Mutating a minibinder against TrmB

The target is the sugar-specific transcriptional regulator TrmB.

Target sequence: MGSEVFQKVIRQNEVLISLLGRIAFTEDKVREIVTKNKRVDLRVKYIEGYNACDGNKTITEIAKIIGVDTSTASPIFNDWEDIGIIYESHKKGTRARYYRKIFPI

Starting binder sequence: RRRRRRRRREDEDEDEDEELRALYRRARRVERRERRFLLRHEDDDSEEAEAKLFEFQLELLGLLYEMLRLRRRRRRRQ

Co-folded model of the target and the binder:
């Protein structure tokens, strides 16, 4: 499969995931998921962390934005990925794991 | 009276939301399989690889169609 076809399909999949996410979730539902069972003083930080998932930040970088250590953030990201409000954004030539939100809240 | 009516409506909305999210989870599983296939076959120009990729894309489009149908049904019910 040619390099151009590979890159085109990756871009198409990102668009498709965003579209499917907008059908499956409302902004209010995602905000509820992100802030559920979080201390009131951290809710804004978790929203900021979720919105910072732009495909170019690792869990460690997002954890810093939220103000928690990576060991606290990791299971939260696993939950968000299982629910489907973030997804892994693969970059060619790197083993680093980056995450992208389905849409901003 | 009105509380009972509101609870029934909320139950129906939750059931439809669960159905949409179940379809979404299926679509995410298909996309993950496609991603793994793409990574394993990055340099594979064969007709078989292209046909497999097309099968993934058809499956994803079918799920999108079903999700859009379900969303339109919800909107028509108010």
């Amino acid at each position: 499969m040619g390099s151009e076809v590979f890159q085109k399909v990756i871009r198409q999949n990102e668009v498709l995931i965003s579209l499917l996410g907008r059908i499956a979730f409302t902004e209010d539902k995602v905000r509820e998921i992100v802030t559920k069972n979080k201390r009131v003083d951290l809710r804004v930080k978790y929203i900021e962390g979720y919105n910072a998932c732009d495909g170019n930040k690792t869990i460690t970088e997002i954890a810093k934005i939220i103000g928690v250590d990576t060991s606290t953030a990791s299971p939260i990201f696993n939950d968000w990925e299982d629910i489907g409000i973030i997804y892994e954004s693969h970059k060619k030539g790197t083993r680093a794991r980056y995450y992208r939100k389905i849409f901003p809240i | 009276r009105r509380r009972r009516r509101r609870r029934r409506r909320e139950d129906e909305d939750e059931d439809e939301d669960e159905e949409l999210r179940a379809l979404y989870r299926r679509a995410r599983r298909v996309e993950r399989r496609e991603r793994r296939f793409l990574l394993r076959h990055e340099d594979d120009d064969s007709e078989e690889a292209e046909a497999k990729l097309f099968e993934f894309q058809l499956e994803l489009l079918g799920l999108l169609y079903e999700m859009l149908r379900l969303r339109r049904r919800r909107r028509r019910r108010q």

All structures and outcomes here are computed predictions, and none has been tested by experiment.

1. The binder's Glu34 (first helix) hydrogen-bonds to target Asn13, and its loop residue Glu42 lies against target Phe6. Arg35 grazes target Glu88, and Gln57 (second helix) grazes target Val9 and Gln12. What follows from Glu34→Ser, Arg35→Lys, Glu42→Leu and Gln57→Val together? Result: Predicted binding is reduced, so the starting design remains the baseline. Lys35 meets target Ile10 and Leu42 keeps Phe6, but Ser34 loses the hydrogen bond and Val57 has no lasting contact. Shortening these two polar side chains may be the cost.

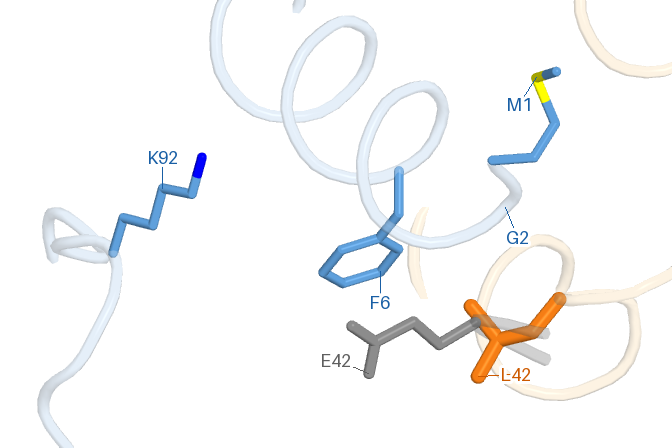
Glu42→Leu near target Met1, Gly2, Phe6 and Lys92, with the old side chain gray, the new one orange and target residues blue. The close-ups each come from a single predicted structure, whose polar contacts are dashed; the text counts only contacts that most of the models share.

2. Arg35 only brushes target Glu88. How does Arg35→Leu fare alone? Result: The ranking is essentially unchanged, and the baseline stays. Leucine rests on target His90, apparently trading one modest contact for another.

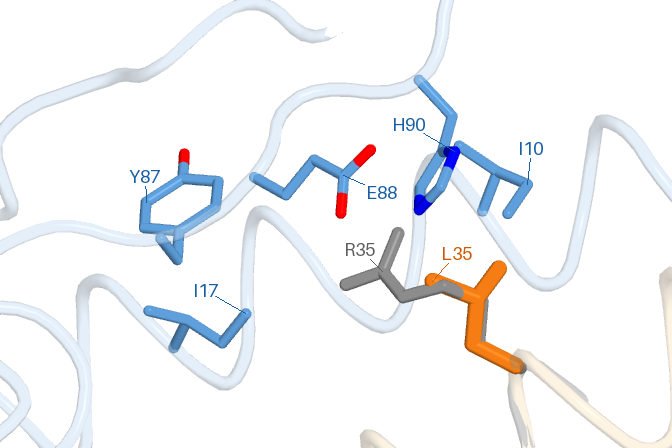
Arg35→Leu with target Tyr87, Glu88 and His90.

3. What about Arg35→Pro, at the same helical site beside target Glu88? Result: The calculation disfavors it, and it is dropped. Proline still grazes Glu88, but the binder shifts. Despite gains elsewhere, Leu38 leaves target Val9 and Glu42 leaves target Phe6. Since leucine is tolerated, the likely trouble is proline's backbone, which cannot donate a helical hydrogen bond.

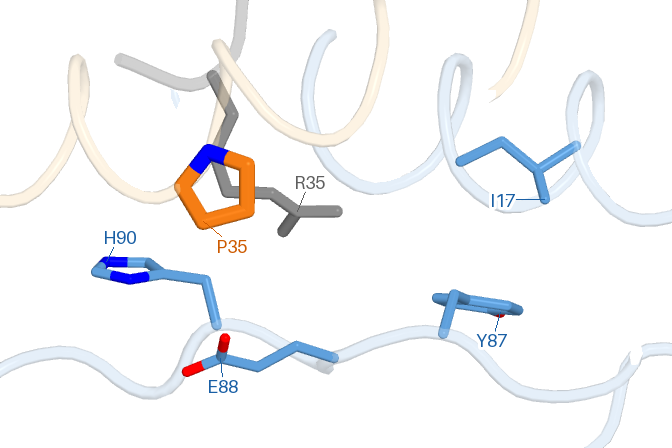
Arg35→Pro with target Tyr87, Glu88 and His90.

4. Loop residues His41 and Asp43 skim target Met1, Gln57 skims target Val9 and Gln12, and Leu60 in the second helix sits on target Leu16. What do His41→Phe, Asp43→His, Gln57→Thr and Leu60→Phe do? Result: The variant ranks lower and is set aside. Phe60 adds target Leu20, but Thr57 has no stable contact and Leu68 loses target Ile23. A shorter residue at 57 again accompanies a decline, though its role is not isolated.

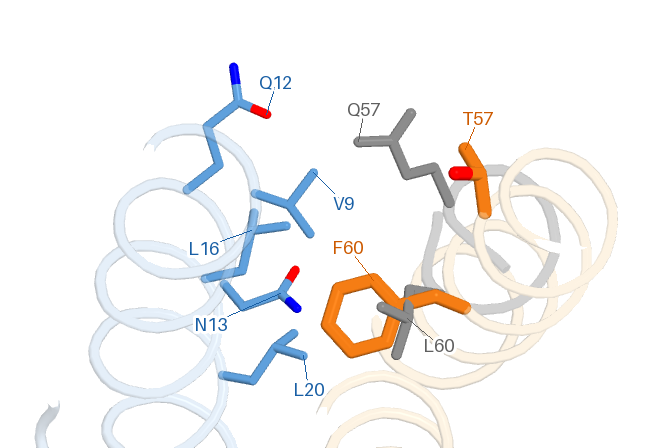
Leu60→Phe and Gln57→Thr with target Val9, Gln12, Asn13, Leu16 and Leu20.

5. Arg21, in the first helix, lies against target Phe25 and near target Lys29, another positive charge. What is the effect of Arg21→Tyr? Result: Predicted binding is improved, making this the baseline. Tyrosine contacts target Phe25 and Ile83 and hydrogen-bonds to the Ile83 backbone, while the binder's Arg25 gains a salt bridge to target Asp82. Removing charge repulsion and setting a ring against hydrophobic residues probably both help.

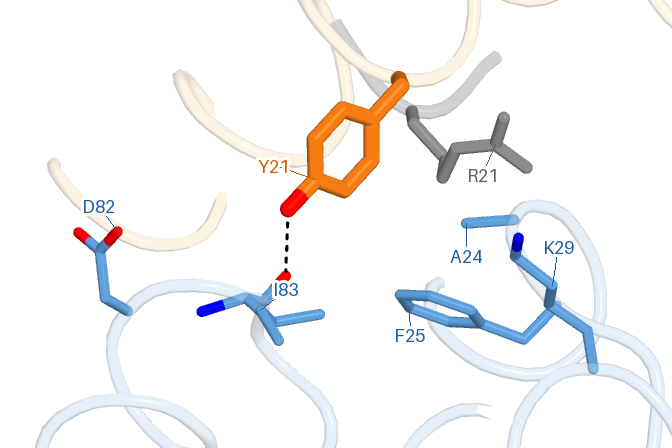
Arg21→Tyr with target Phe25, Lys29, Asp82 and Ile83.

6. Leu64, in the second helix, touches target Leu20. How does Leu64→Tyr compare? Result: It ranks about level and is not kept. The ring spans target Leu16, Leu19, Leu20 and Ile23, but the binder's Met67 loses Leu20, so the extra bulk may partly replace a neighbor's packing.

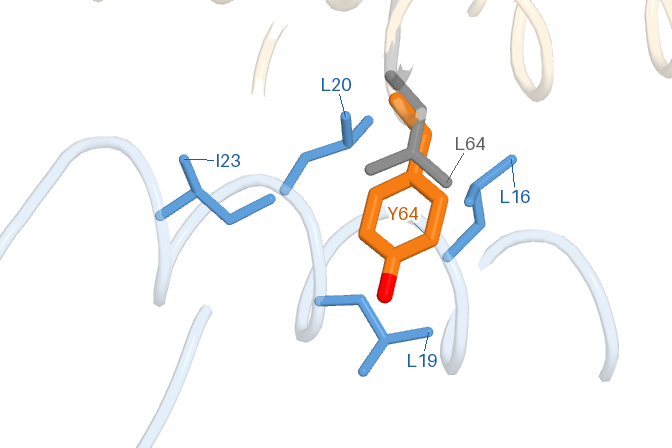
Leu64→Tyr with target Leu16, Leu19, Leu20 and Ile23.

7. Ala27, in the first helix, also rests on target Leu20. What happens with Ala27→Gly? Result: The mutation is predicted to strengthen binding and joins the baseline. Glycine hardly touches target Ile17 and Leu20. However, Arg28 now packs against target Gly84 and Glu34 against target Asn13, while Leu38 exchanges target Met1 and Val9 for Ile10. Losing the methyl group may let the helix settle differently, outweighing glycine's usual cost to helix stability.

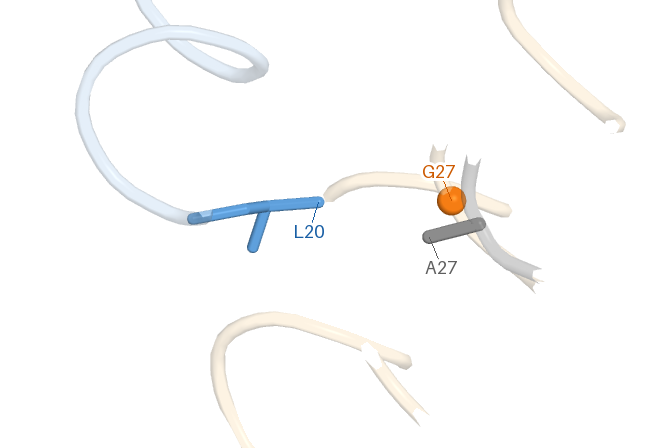
Ala27→Gly beside target Leu20.

8. Asp45, in the loop, lightly contacts target Gly2, Ser3 and Phe6. Does Asp45→Glu make a difference? Result: Predicted binding is about the same, and aspartate stays. Glutamate lies against target Gly2 and Phe6, hydrogen-bonds to Gln7 and the Ser3 backbone, and forms a salt bridge with Lys92. Such bonds from a loop may barely repay the water and flexibility given up.

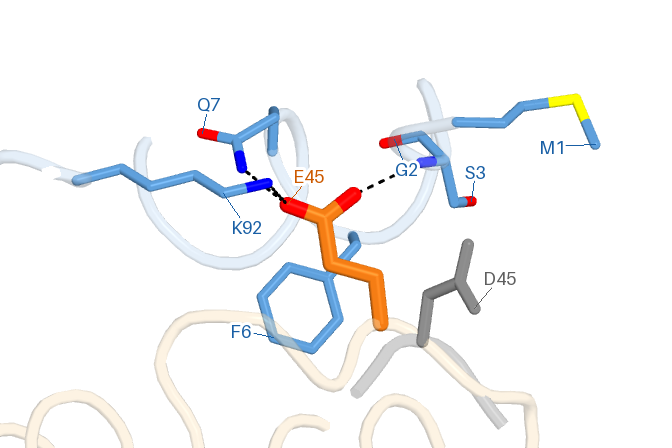
Asp45→Glu with target Gly2, Ser3, Phe6, Gln7 and Lys92.

9. Glu34 hydrogen-bonds to target Asn13, which Phe56 grazes. Glu42 contacts target Lys92 and bonds to the Gly93 backbone, and Leu60 covers target Asn13, Leu16 and Ile17. How do Glu34→Ala, Glu42→Gln, Phe56→Trp and Leu60→Tyr perform? Result: The variant is far inferior by the score and is discarded. Ala34 cannot make the hydrogen bond, Gln42 moves to target Phe6, Trp56 finds no steady partner and Tyr60 loses Ile17. The missing polar bonds are plausible causes.

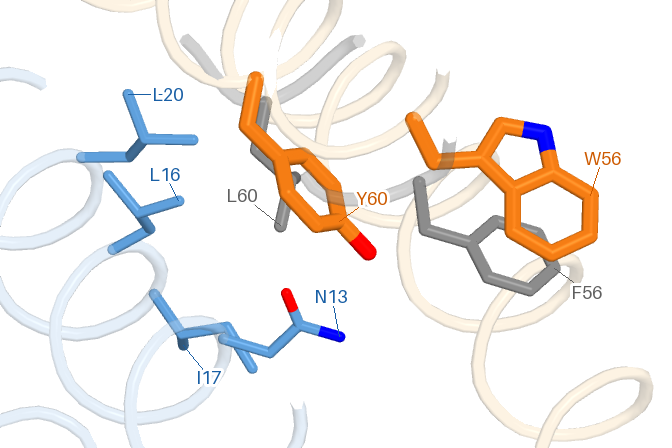
Leu60→Tyr and Phe56→Trp with target Asn13, Leu16, Ile17 and Leu20.

10. Phe54, in the second helix, lies on target Val5 and Val9. What does Phe54→Tyr change? Result: The ranking hardly moves, so phenylalanine remains. Tyrosine keeps only Val9, suggesting that the ring is accommodated but the hydroxyl adds nothing.

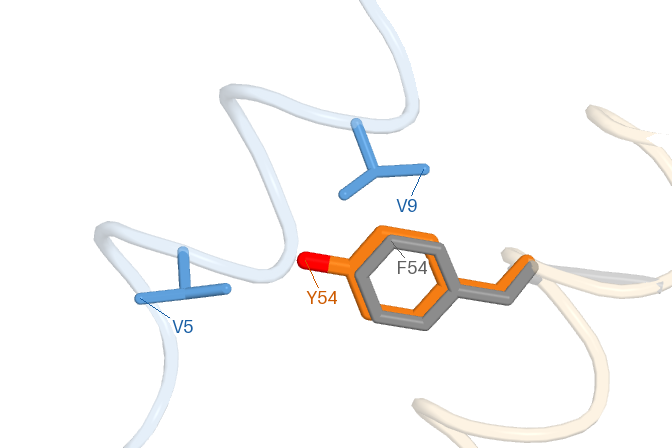
Phe54→Tyr with target Val5 and Val9.

11. Tyr24, in the first helix, covers target Leu20, Gly21, Ala24, Phe25 and Gly84, bonding to the Gly84 backbone. In the second helix, Ala49 touches target Phe6, Phe54 target Val5 and Val9, and Leu61 target Leu16. What comes of Tyr24→Gln, Ala49→Met, Phe54→Asn and Leu61→Phe? Result: Predicted binding is sharply reduced, and the baseline stands. Gln24 bonds to the target's Gly21 and Gly84 backbones, and Met49 and Phe61 keep their partners, but Asn54 scarcely reaches Val9. Tyr21 and Arg28 also lose bonds to the target backbone. Poorer hydrophobic cover at 54 may contribute.

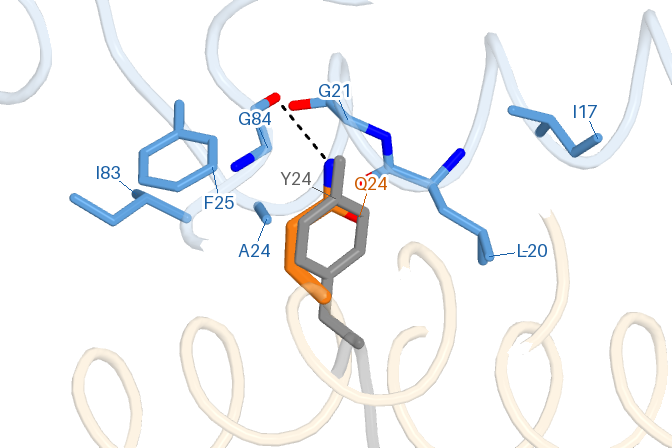
Tyr24→Gln with target Leu20, Gly21, Ala24, Phe25 and Gly84.

12. Tyr21 bonds to the backbone of target Ile83, Arg25 to that of Asp82, and Arg28 to those of Gly84 and Ile86 while touching Tyr87. Met67 spans target Leu20, Ile23 and Ala24. How do Tyr21→Phe, Arg25→Phe, Arg28→Ile and Met67→Leu rank? Result: They rank much lower and are rejected. All those hydrogen bonds disappear. Phe21 and Phe25 still pack against the target, but Ile28 only grazes Ile17 and Gly84, and Leu67 loses Ala24. Polar contacts seem to be surrendered without enough packing in return.

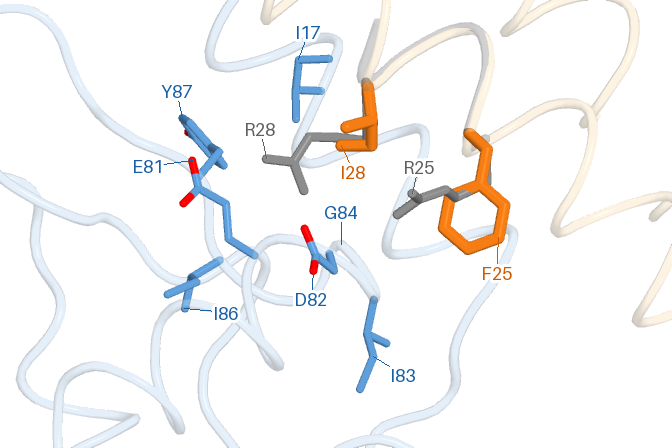
Arg28→Ile and Arg25→Phe with target Ile17, Asp82, Ile83, Gly84, Ile86 and Tyr87.

13. Along the second helix, Ala49 meets target Phe6, Leu60 target Asn13, Leu16 and Ile17, Leu61 target Leu16, and Leu64 target Leu19 and Leu20. What is the outcome of Ala49→Glu, Leu60→Pro, Leu61→Phe and Leu64→Ile? Result: The calculation strongly disfavors the set, and none is kept. The binder shifts, Glu49 loses contact, Pro60 and Phe61 touch only Leu16, and Ile64 only Leu20. Glu34 also loses its bond to Asn13. A proline in mid-helix is the leading suspect.

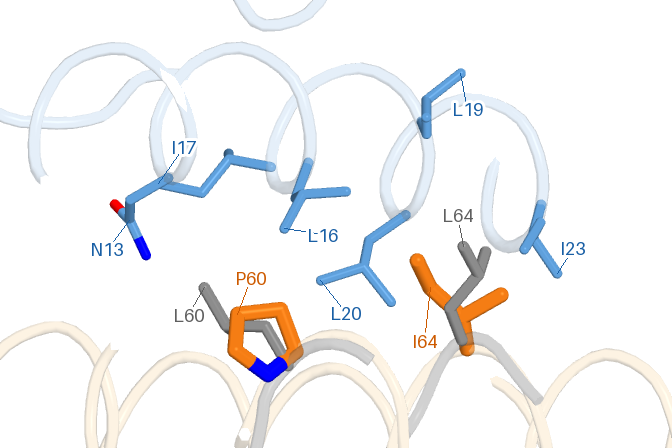
Leu60→Pro and Leu64→Ile with target Asn13, Leu16, Ile17, Leu19 and Leu20.

14. Glu50, early in the second helix, skims target Gly2, Val5 and Phe6. How does Glu50→Leu fare? Result: Predicted binding is effectively unchanged, and glutamate is retained. Leucine packs against target Met1, Val5 and Phe6, but Arg28 loses packing with target Gly84, possibly offsetting the gain.

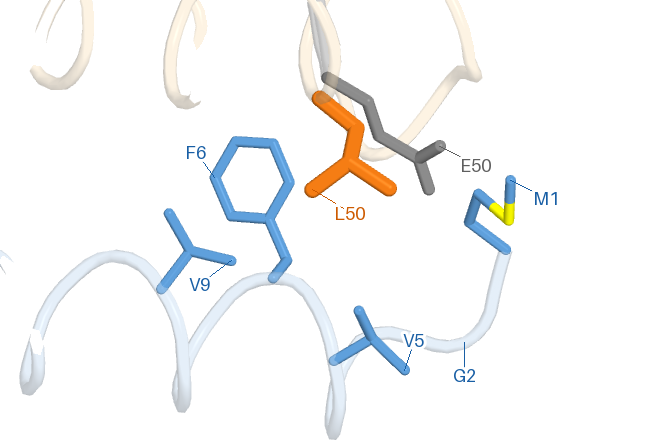
Glu50→Leu with target Met1, Val5 and Phe6.

15. Tyr21 engages target Phe25 and Ile83, Glu34 bonds to target Asn13, and Asp45 and Glu50 brush the target's N-terminal end. What do Tyr21→Arg, Glu34→Thr, Asp45→Glu and Glu50→Leu do together? Result: They are predicted to weaken binding greatly, and the baseline holds. Arg21 is back near target Lys29, Thr34 loses the hydrogen bond, Glu45 touches only target Gly2, and Leu50 merely grazes target Val5. The last two mutations are neutral singly, which points toward positions 21 and 34.

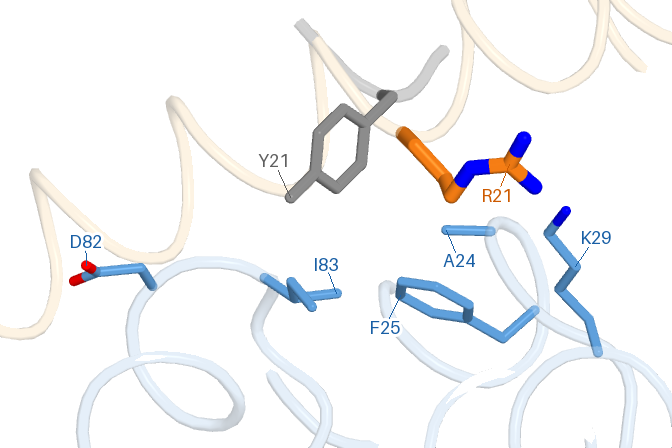
Tyr21→Arg with target Ala24, Phe25, Lys29 and Ile83.

16. Leu60 covers target Asn13, Leu16 and Ile17. What does Leu60→Tyr do by itself? Result: It roughly ties with the baseline and is not adopted. Tyrosine keeps Asn13 and Leu16 but not Ile17. The large drop in variant 9 therefore probably comes from the other mutations or their combination.

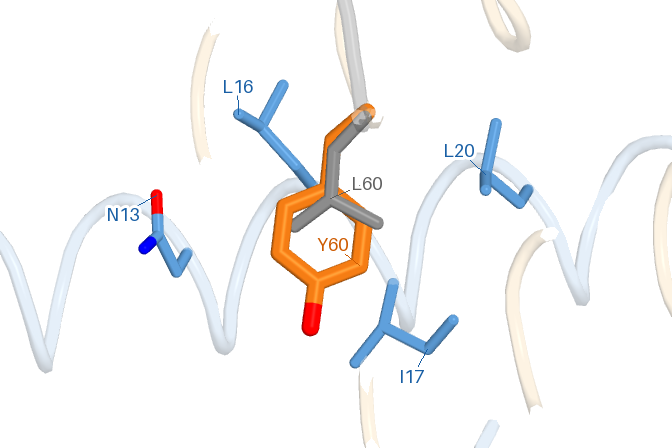
Leu60→Tyr with target Asn13, Leu16 and Ile17.

17. Arg25 bonds to the backbone of target Asp82, Leu39 grazes target His90, Phe56 grazes target Asn13, and Leu61 rests on target Leu16. Where do Arg25→Ile, Leu39→Ala, Phe56→His and Leu61→Phe leave the design? Result: Its rank is about the same, and the baseline continues. Ile25 gives up the hydrogen bond, while the other three keep similar contacts. That bond appears dispensable, and Phe61 alone is unlikely to explain the declines in variants 11 and 13.

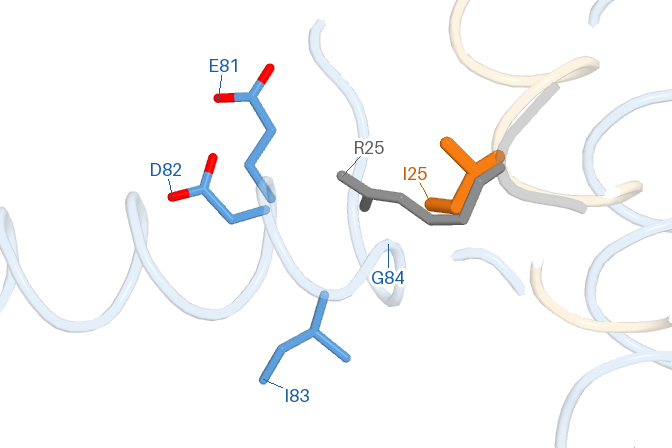
Arg25→Ile with target Glu81, Asp82, Ile83 and Gly84.

18. Glu12, in the first helix, has no lasting target contact. Tyr24 covers the target patch around Gly21 and Gly84, Arg28 bonds to the target's Gly84 and Ile86 backbones, and Leu64 touches target Leu19 and Leu20. What is the effect of Glu12→Ala, Tyr24→Asn, Arg28→Leu and Leu64→Lys? Result: The variant is superior by the score and becomes the baseline. Asn24 bonds to the Gly21 and Gly84 backbones, and Leu28 packs against target Ile17, Gly84 and Tyr87. Lys64 keeps Leu20, Ala12 makes no steady contact, and Tyr21 loses its bond to target Ile83. Leucine may fit where the β-branched Ile28 of variant 12 does not, but no mutation can be credited individually.

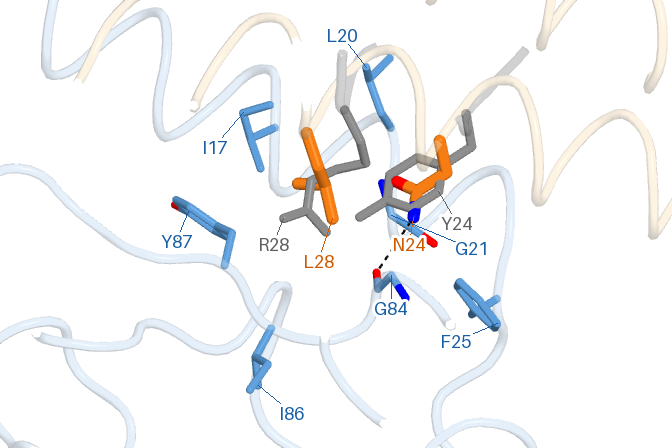
Tyr24→Asn and Arg28→Leu with target Ile17, Gly21, Gly84, Ile86 and Tyr87.

Variant 18 is the best design overall, ranking far above the start with a confidently predicted interface. It carries Glu12→Ala, Arg21→Tyr, Tyr24→Asn, Ala27→Gly, Arg28→Leu and Leu64→Lys.

Final binder sequence: RRRRRRRRREDADEDEDEELYALNRRGLRVERRERRFLLRHEDDDSEEAEAKLFEFQLELLGLKYEMLRLRRRRRRRQ

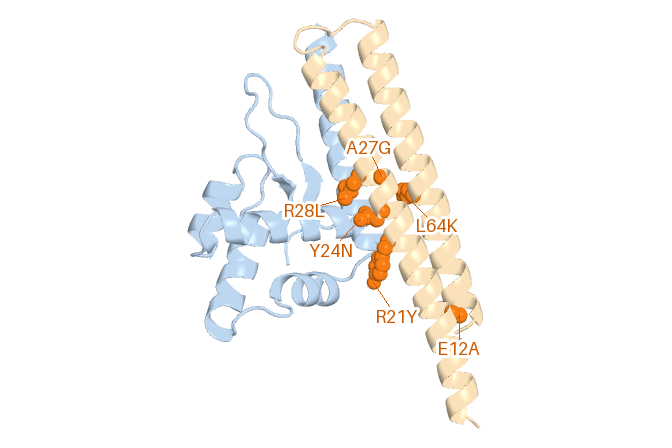
The final complex, with the target pale blue, the binder pale orange and side chains that differ from the start as orange spheres.

The predictions favor two unbroken helices laid along the target's N-terminal helix. Hydrophobic binder residues at 38, 49, 53 and 54 cover target Phe6, Val9 and Ile10, and those at 60, 61, 63, 67 and 68 cover target Leu16, Ile17, Leu20 and Ile23. Target Asn13 is met by polar side chains long enough to hydrogen-bond, Glu34 and Gln57. Every variant that shortens either ranks lower, though always alongside other mutations.

The clearest individual gains are tyrosine at binder position 21, beside target Phe25, and glycine at 27, facing target Leu20. The best design also pairs a small hydrogen-bonding residue at 24, facing the target's Gly21 and Gly84 backbones, with leucine at 28 against target Ile17 and Tyr87.

The calculations argue against a positive charge near target Lys29, proline within either helix and, less certainly, a small polar residue at 54. Extra contacts from binder positions 45, 50 or 64 bring no clear predicted benefit on their own.